The binder covers a mostly helical surface of a PadR N-terminal domain-containing transcription regulator from Actinomycetospora. Tyrosine, phenylalanine and histidine rings share this surface with charged side chains, including arginines from a strand and a loop. The binder is a helical minibinder of 67 residues.

Target sequence: MSTLTTRTRATTPPTGGVRDRERCDTLVLAALASADRDGYGVLERLREGARGTPTPSAQQVFAALHRLARNRLVRRSPADPRAYRLTTTGTRVLAARTSAADAYARALHTLQG

Starting binder sequence: MDAWERRVDKTYNEAFARFGRRLEAAGPRNPVGRRRIADEMEDELIRLDEIFDRRERERRRARGLPA

Co-folded model of the target and the binder:
């Protein structure tokens, strides 16, 4: 029989945050839409914008910024090397994901009658 | 993802975890400490960016690829 204790070892319960990387990345892009921000500034903006929904942890924000920079959706700000800003591609990706989220929300309401 | 890319991601992820824990431990009633930790973290990430950008250029040159 399988050794389930190794595969089912639940050492620490999941903490809060946003584990879906695409959702987390999209929230970080959104936080940069209004201003260039460093990683801490992104975290603070997300917490200000929370309306009872989970927000990414500090670790998740930093990981998202790293992924977004590697994918050229964000870059370091020319005015402040600690800050990030959206690239043109990043702005377009954010707009597309925002439109898709709006369409999804409308579909959910339509289906509920 | 090759071994190089895994090493880079691991280095960044370990830094993210370390600084994330320090920010959480400082708590909401220590804004000076939280800002100091955040500044230190950003400086470390900029340093890592510079190191790995240089090593990537060196790695590409060793393989005969454009820098």
């Amino acid at each position: 029989m399988s050794t389930l204790t190794t595969r089912t070892r639940a050492t620490t319960p999941p903490t809060g945050g946003v584990r879906d990387r695409e959702r987390c990345d999209t929230l970080v892009l959104a936080a940069l839409a209004s201003a260039d921000r460093d990683g801490y500034g992104v975290l603070e903006r997300l917490r200000e914008g929370a309306r009872g929904t989970p927000t990414p942890s500090a670790q998740q924000v930093f990981a998202a910024l790293h992924r977004l920079a590697r994918n050229r959706l964000v870059r370091r700000s020319p005015a402040d090397p600690r800050a990030y800003r959206l690239t043109t591609t990043g702005t377009r990706v954010l707009a597309a994901r925002t439109s898709a989220a709006d369409a999804y929300a409308r579909a959910l309401h339509t289906l509920q009658g | 993802m090759d071994a190089w890319e895994r090493r880079v991601d691991k280095t960044y992820n370990e830094a993210f975890a370390r600084f994330g824990r320090r920010l959480e431990a400082a708590g909401p009633r220590n804004p000076v400490g939280r800002r100091r930790i955040a500044d230190e973290m950003e400086d470390e990430l900029i340093r890592l960016d510079e190191i790995f950008d240089r090593r990537e250029r060196e790695r590409r040159r060793a393989r005969g690829l454009p820098a």

All structures and binding effects here are computed from modelled interfaces, not measured. Each variant is compared with the parent sequence, meaning the best design up to that point.

## Variant 1: E42S

Think of E42S as a predicted upgrade to binding. On binder helix 2, Glu42 forms a salt bridge with target Arg76 and a hydrogen bond to the backbone of Gly39, but it also lies near the target's acidic Asp38. Serine keeps only the contact with target Arg82. Relief of charge repulsion plausibly outweighs the lost bonds, and E42S is carried forward.

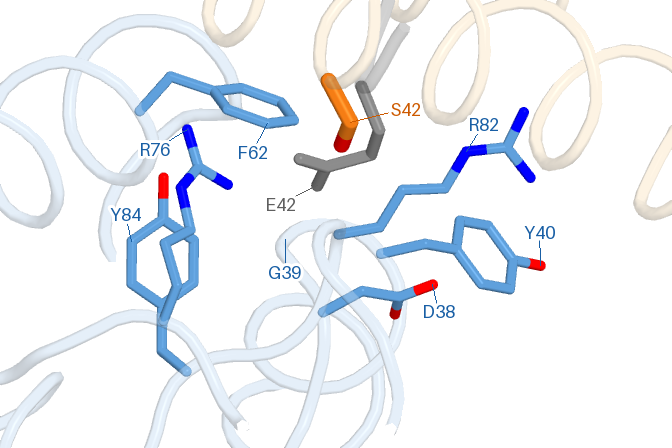
E42S, with the old side chain gray, the new one orange and target residues blue, including Asp38, Arg76 and Arg82. Here and below, any dashes link polar atoms that lie close in one sampled model; the description keeps to bonds found in a majority of the models.

## Variant 2: V8R

Here V8R is examined, and predicted binding is essentially unaffected. Val8, on binder helix 1, has no lasting contact with the target. Arginine brings a positive charge near target Arg70, apparently at little cost. The parent sequence stays.

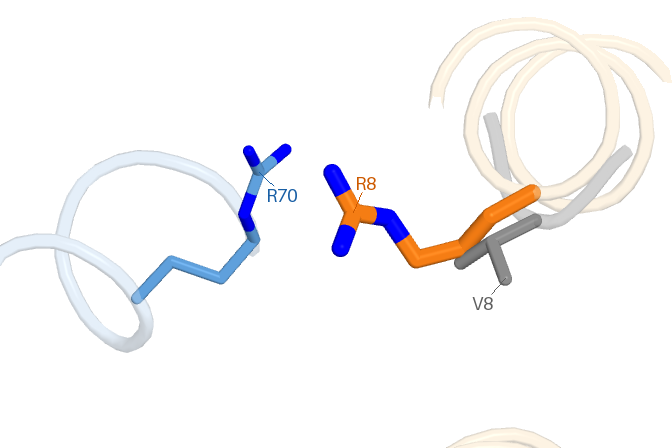
V8R beside target Arg70.

## Variant 3: S42M

With S42M, modelled binding holds steady. Methionine retains serine's contact with target Arg82 and also reaches Phe62 and Tyr84, while binder Ile46 loses touch with Arg82. A flexible, uncharged chain seems to fit here, but the added packing brings no clear gain, so Ser42 remains.

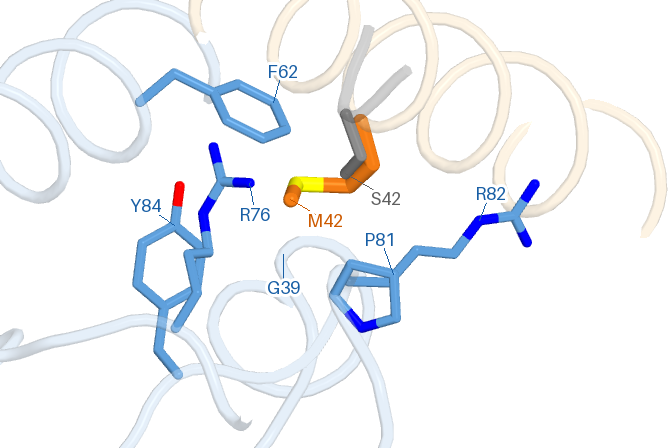
S42M among target Phe62, Arg82 and Tyr84.

## Variant 4: V8R+P31L+M41T+R55E

Taken together, V8R+P31L+M41T+R55E is an upgrade to predicted binding. On binder helix 2, the smaller Thr41 rests against target Phe62 as methionine does. Binder Arg8 approaches target Arg70, Leu31 gives up proline's faint contact with target Tyr40, and position 55 has no stable target partner before or after.

Elsewhere, binder Arg34 gains packing and a hydrogen bond with target Tyr40, and binder Phe19 replaces Leu23 against target Ala58. No single mutation can take the credit, and all four enter the parent sequence.

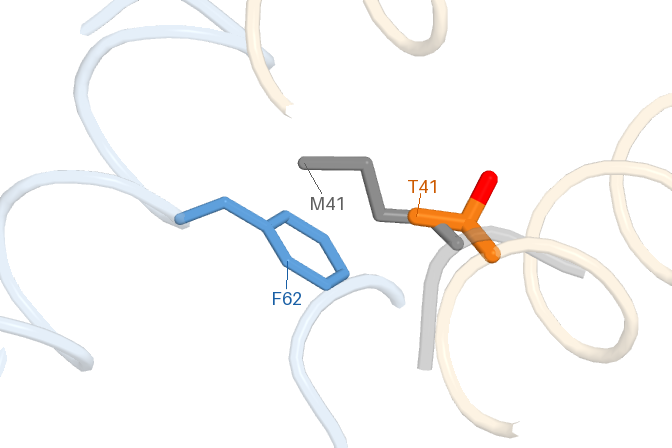
M41T next to target Phe62.

## Variant 5: S42D

When S42D is examined, computed binding is greatly diminished. Aspartate touches target Arg82 as serine does, but it returns a negative charge to the neighbourhood of target Asp38 without glutamate's salt bridge. Both acids fare worse than serine here, which points to repulsion. Ser42 is kept.

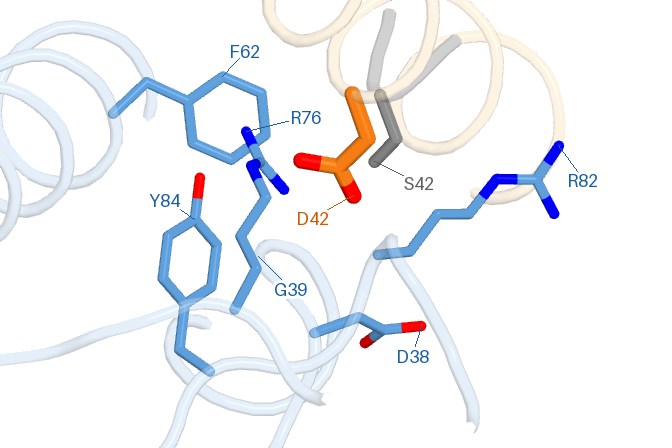
S42D with target Asp38, Arg76 and Arg82.

## Variant 6: R8D+Y12T+T41M+L45D

With R8D+Y12T+T41M+L45D, predicted binding deteriorates sharply. In the parent sequence, binder Tyr12 lies against target His66, binder Thr41 and Leu45 both meet target Phe62, and binder Arg8 is near target Arg70. The variant cannot be placed reliably, so its contacts are unknown. Removing a ring and putting a charge beside a phenylalanine could both be costly, but the effects cannot be separated. None of the four is kept.

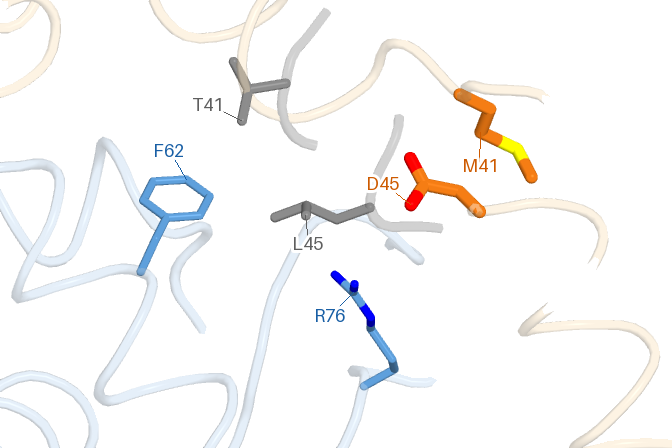
L45D and T41M laid onto the parent's pose, with target Phe62 and Arg76.

## Variant 7: K10R

Think of K10R as neutral for modelled binding. This swap on binder helix 1 preserves the charge, and neither side chain consistently reaches the target. Lys10 stays.

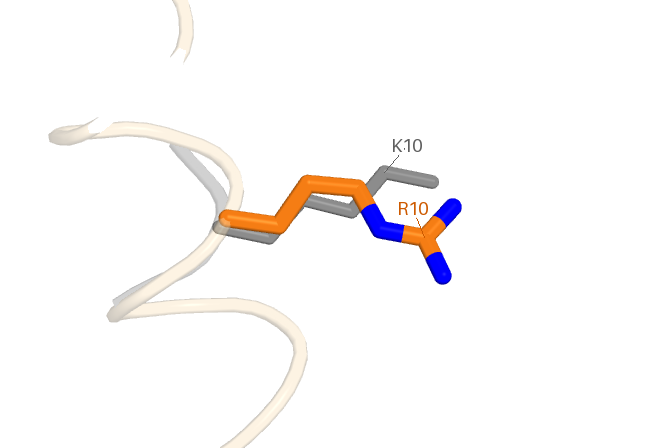
K10R, with no target residue close enough to draw.

## Variant 8: F19H

Here the mutation is F19H, and predicted binding is enhanced. Phe19, on binder helix 1, touches target Ala58 and Phe62. Histidine keeps only Phe62, and binder Leu45 loses its own contact with that ring. A smaller, more polar ring may suit the position, though the contacts do not explain the gain. F19H joins the parent sequence.

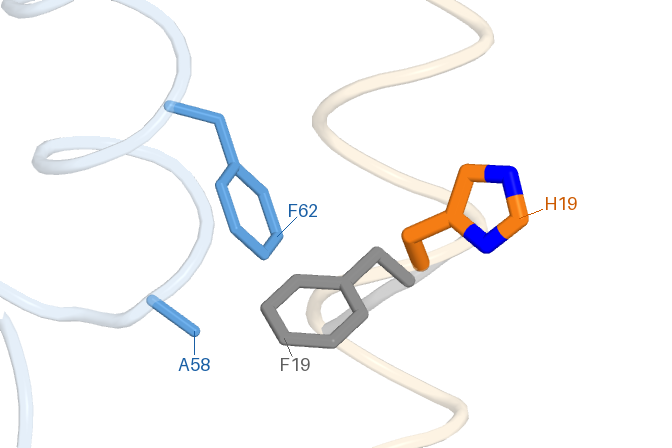
F19H beside target Ala58 and Phe62.

## Variant 9: R8Y

With R8Y, computed binding holds level with the parent sequence. Tyrosine removes the like-charge pairing with target Arg70, lies against that residue and hydrogen-bonds to both it and target His66. Binder Glu56 also gains a salt bridge to Arg70. These attractive-looking contacts yield no clear benefit, and Arg8 is retained.

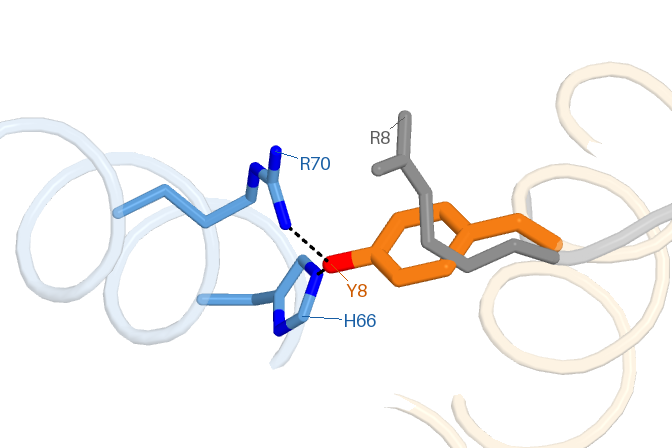
R8Y with target His66 and Arg70.

## Variant 10: R8Q+F16Y+R35Y+T41F

The combination R8Q+F16Y+R35Y+T41F amounts to a large downgrade in predicted binding. In the parent sequence, binder Phe16 nestles against target Phe62, Ala63 and His66, binder Thr41 also meets Phe62, and binder Arg35 pairs with target Asp38. The variant yields no trustworthy arrangement on the target. Crowding around Phe62 and loss of the salt bridge are possible causes, neither tested alone here. The set is dropped.

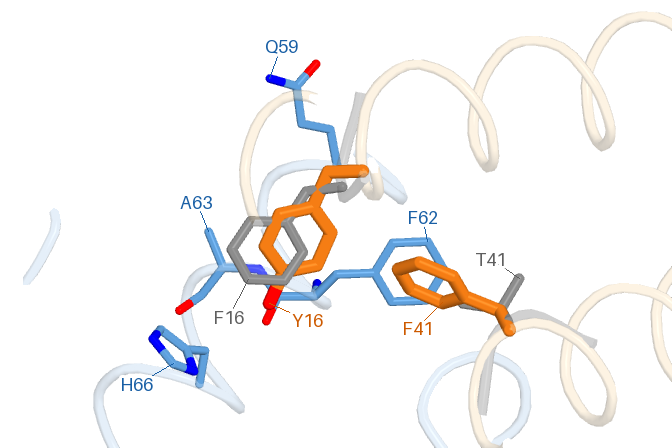
F16Y and T41F laid onto the parent's pose, with target Gln59, Phe62, Ala63 and His66.

## Variant 11: D49E

Here D49E is examined, and expected binding is about the same. Asp49, on binder helix 2, forms a salt bridge with target Arg76, and glutamate preserves it despite its extra length. The parent sequence keeps Asp49.

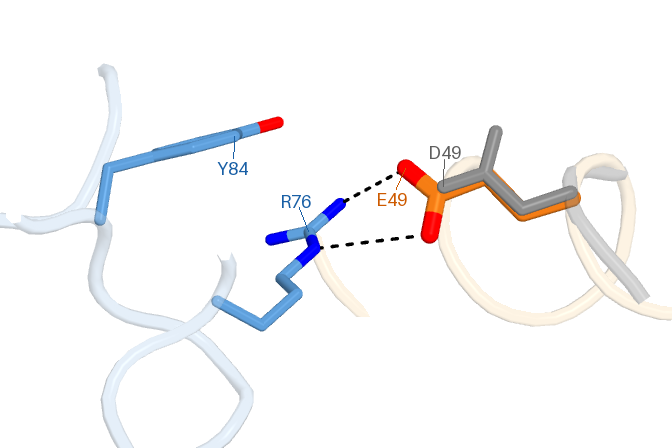
D49E near target Arg76 and Tyr84.

## Variant 12: D49S

With D49S, predicted binding falls far below that of the parent sequence. Serine cannot form the salt bridge to target Arg76, and the binder's placement becomes uncertain. Since either acid serves at this position, the negative charge is probably what matters. Asp49 stays.

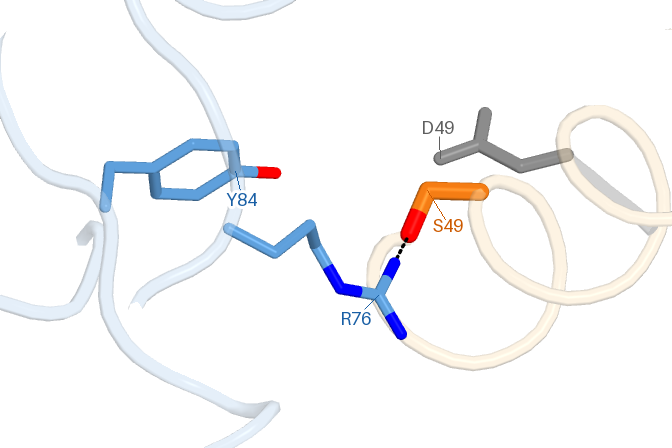
D49S near target Arg76 and Tyr84.

## Variant 13: R8V

Think of R8V as a neutral mutation for computed binding. Restoring valine removes the charge near target Arg70 and leaves no persistent contact. This suggests that the gain in variant 4 comes from among its other three mutations. The parent sequence is unchanged.

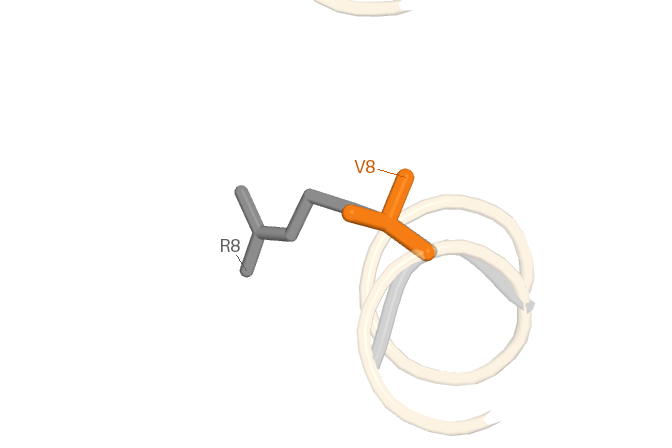
R8V, with the old binder laid onto the new pose and no target residue close enough to draw.

## Variant 14: E24S

When E24S is examined, predicted binding is diminished. Neither glutamate nor serine holds a steady target contact from this spot on binder helix 1, but binder Arg34 loses its hydrogen bond to target Tyr40. The effect may be indirect, with Glu24 perhaps helping to orient that arginine. Glu24 is kept.

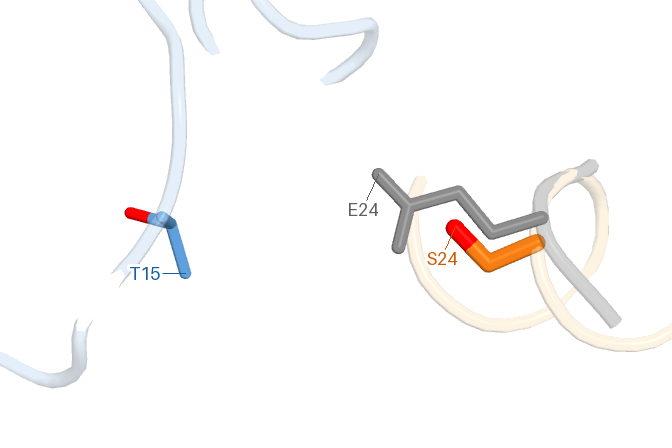
E24S with target Thr15.

## Variant 15: A17L

With A17L, modelled binding stays about where it is. Ala17, on binder helix 1, only grazes target Gln59, whereas leucine makes fuller contact. Nonpolar packing against a polar side chain may be worth little, and the mutation is not adopted.

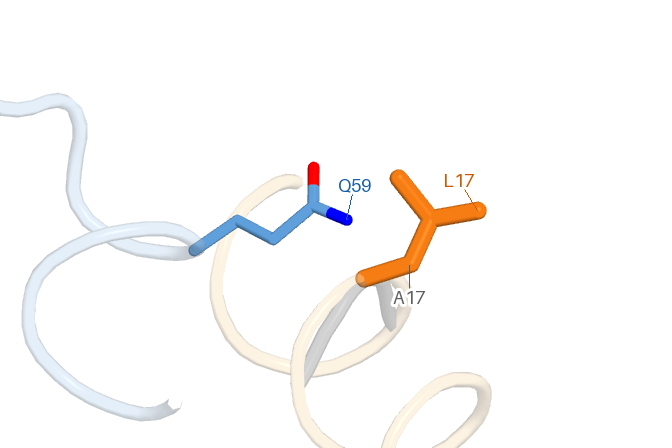
A17L beside target Gln59.

## Variant 16: T41L

Think of T41L as a major downgrade to predicted binding. Leucine still meets target Phe62, as threonine does, but binder Ile46 loses contact with target Arg76. Size alone is a doubtful explanation, since earlier parent sequences carry methionine here. Leucine's forked, less adaptable chain may instead disturb how helix 2 sits. Thr41 remains.

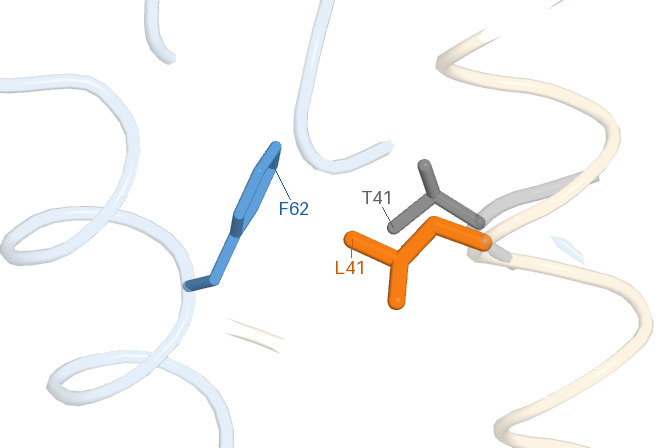
T41L next to target Phe62.

## Variant 17: L23F+D39E+S42N+L45P

Here L23F+D39E+S42N+L45P is examined, and computed binding is much diminished. Binder Phe23 extends leucine's contact with target Tyr40 to Leu43, Ala58 and Phe62, while binder Glu39 preserves the salt bridge to target Arg82. Binder Asn42 trades Arg82 for target Arg76 and Tyr84, and binder Pro45 meets target His66.

Meanwhile, binder Arg34 loses its hydrogen bond to Tyr40, and binder Asp43 its salt bridge to Arg82. Proline within helix 2 is a reasonable suspect because it interrupts backbone hydrogen bonding, but its effect is not isolated. The set is discarded.

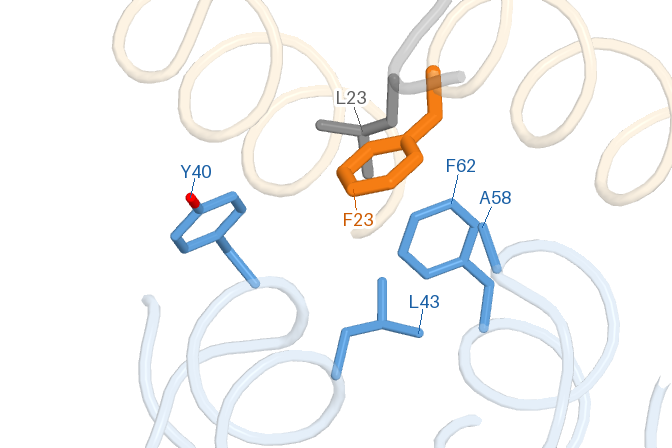
L23F among target Tyr40, Leu43, Ala58 and Phe62.

## Variant 18: S42Y

With S42Y, predicted binding deteriorates steeply. Binder Ser42 sits against target Arg82, whereas the tyrosine variant has no dependable placement. Given that methionine is tolerated, a wide, rigid ring may be too much for this space. Ser42 stays.

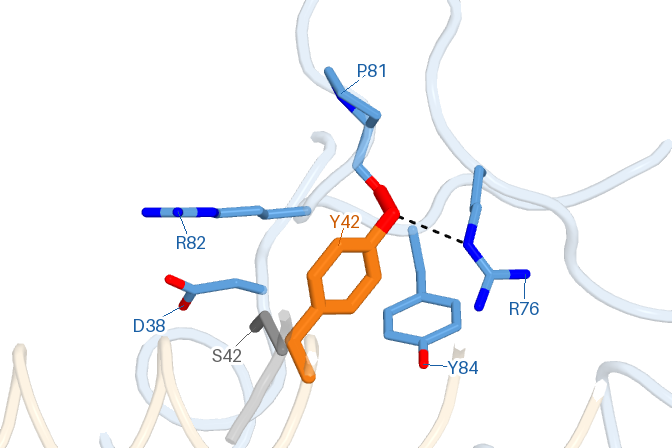
S42Y with target Asp38, Arg76, Pro81, Arg82 and Tyr84.

## What the target wants from a binder

The best design overall is variant 8, which carries V8R+F19H+P31L+M41T+E42S+R55E. Its predicted binding is far better than that of the start, and its interface is modelled with confidence.

Final binder sequence: MDAWERRRDKTYNEAFARHGRRLEAAGPRNLVGRRRIADETSDELIRLDEIFDREERERRRARGLPA

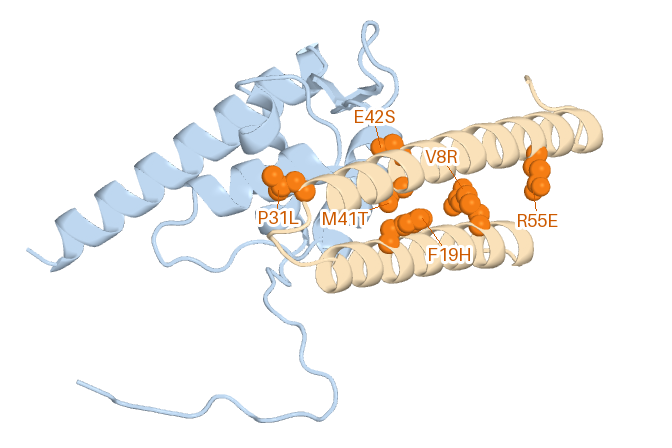
The whole final complex, with the target pale blue, the binder pale orange and side chains that differ from the start as orange spheres.

The predictions favor a binder that covers the target's rings. Binder Tyr12 and Phe16 lie against target His66; binder Phe16, His19 and Thr41 surround target Phe62; and binder Leu23, Arg34 and Ala38 meet target Tyr40. Histidine is preferred to phenylalanine at binder position 19, and threonine strongly to leucine at 41.

They also favor carefully placed charges. Binder position 49 needs an acid facing target Arg76, and binder Glu24 is worth keeping despite having no steady target contact. In the model, binder Asp39 and Asp43 pair with target Arg82, binder Arg35 pairs with target Asp38, and binder Ile46 rests on target Arg76, Pro81 and Arg82. Binder position 42 does best uncharged and either small or flexible.

The predictions argue against an acid or tyrosine at 42 and, more tentatively, against aspartate or proline at 45. Extra contacts from binder positions 8 and 17 bring no clear predicted benefit.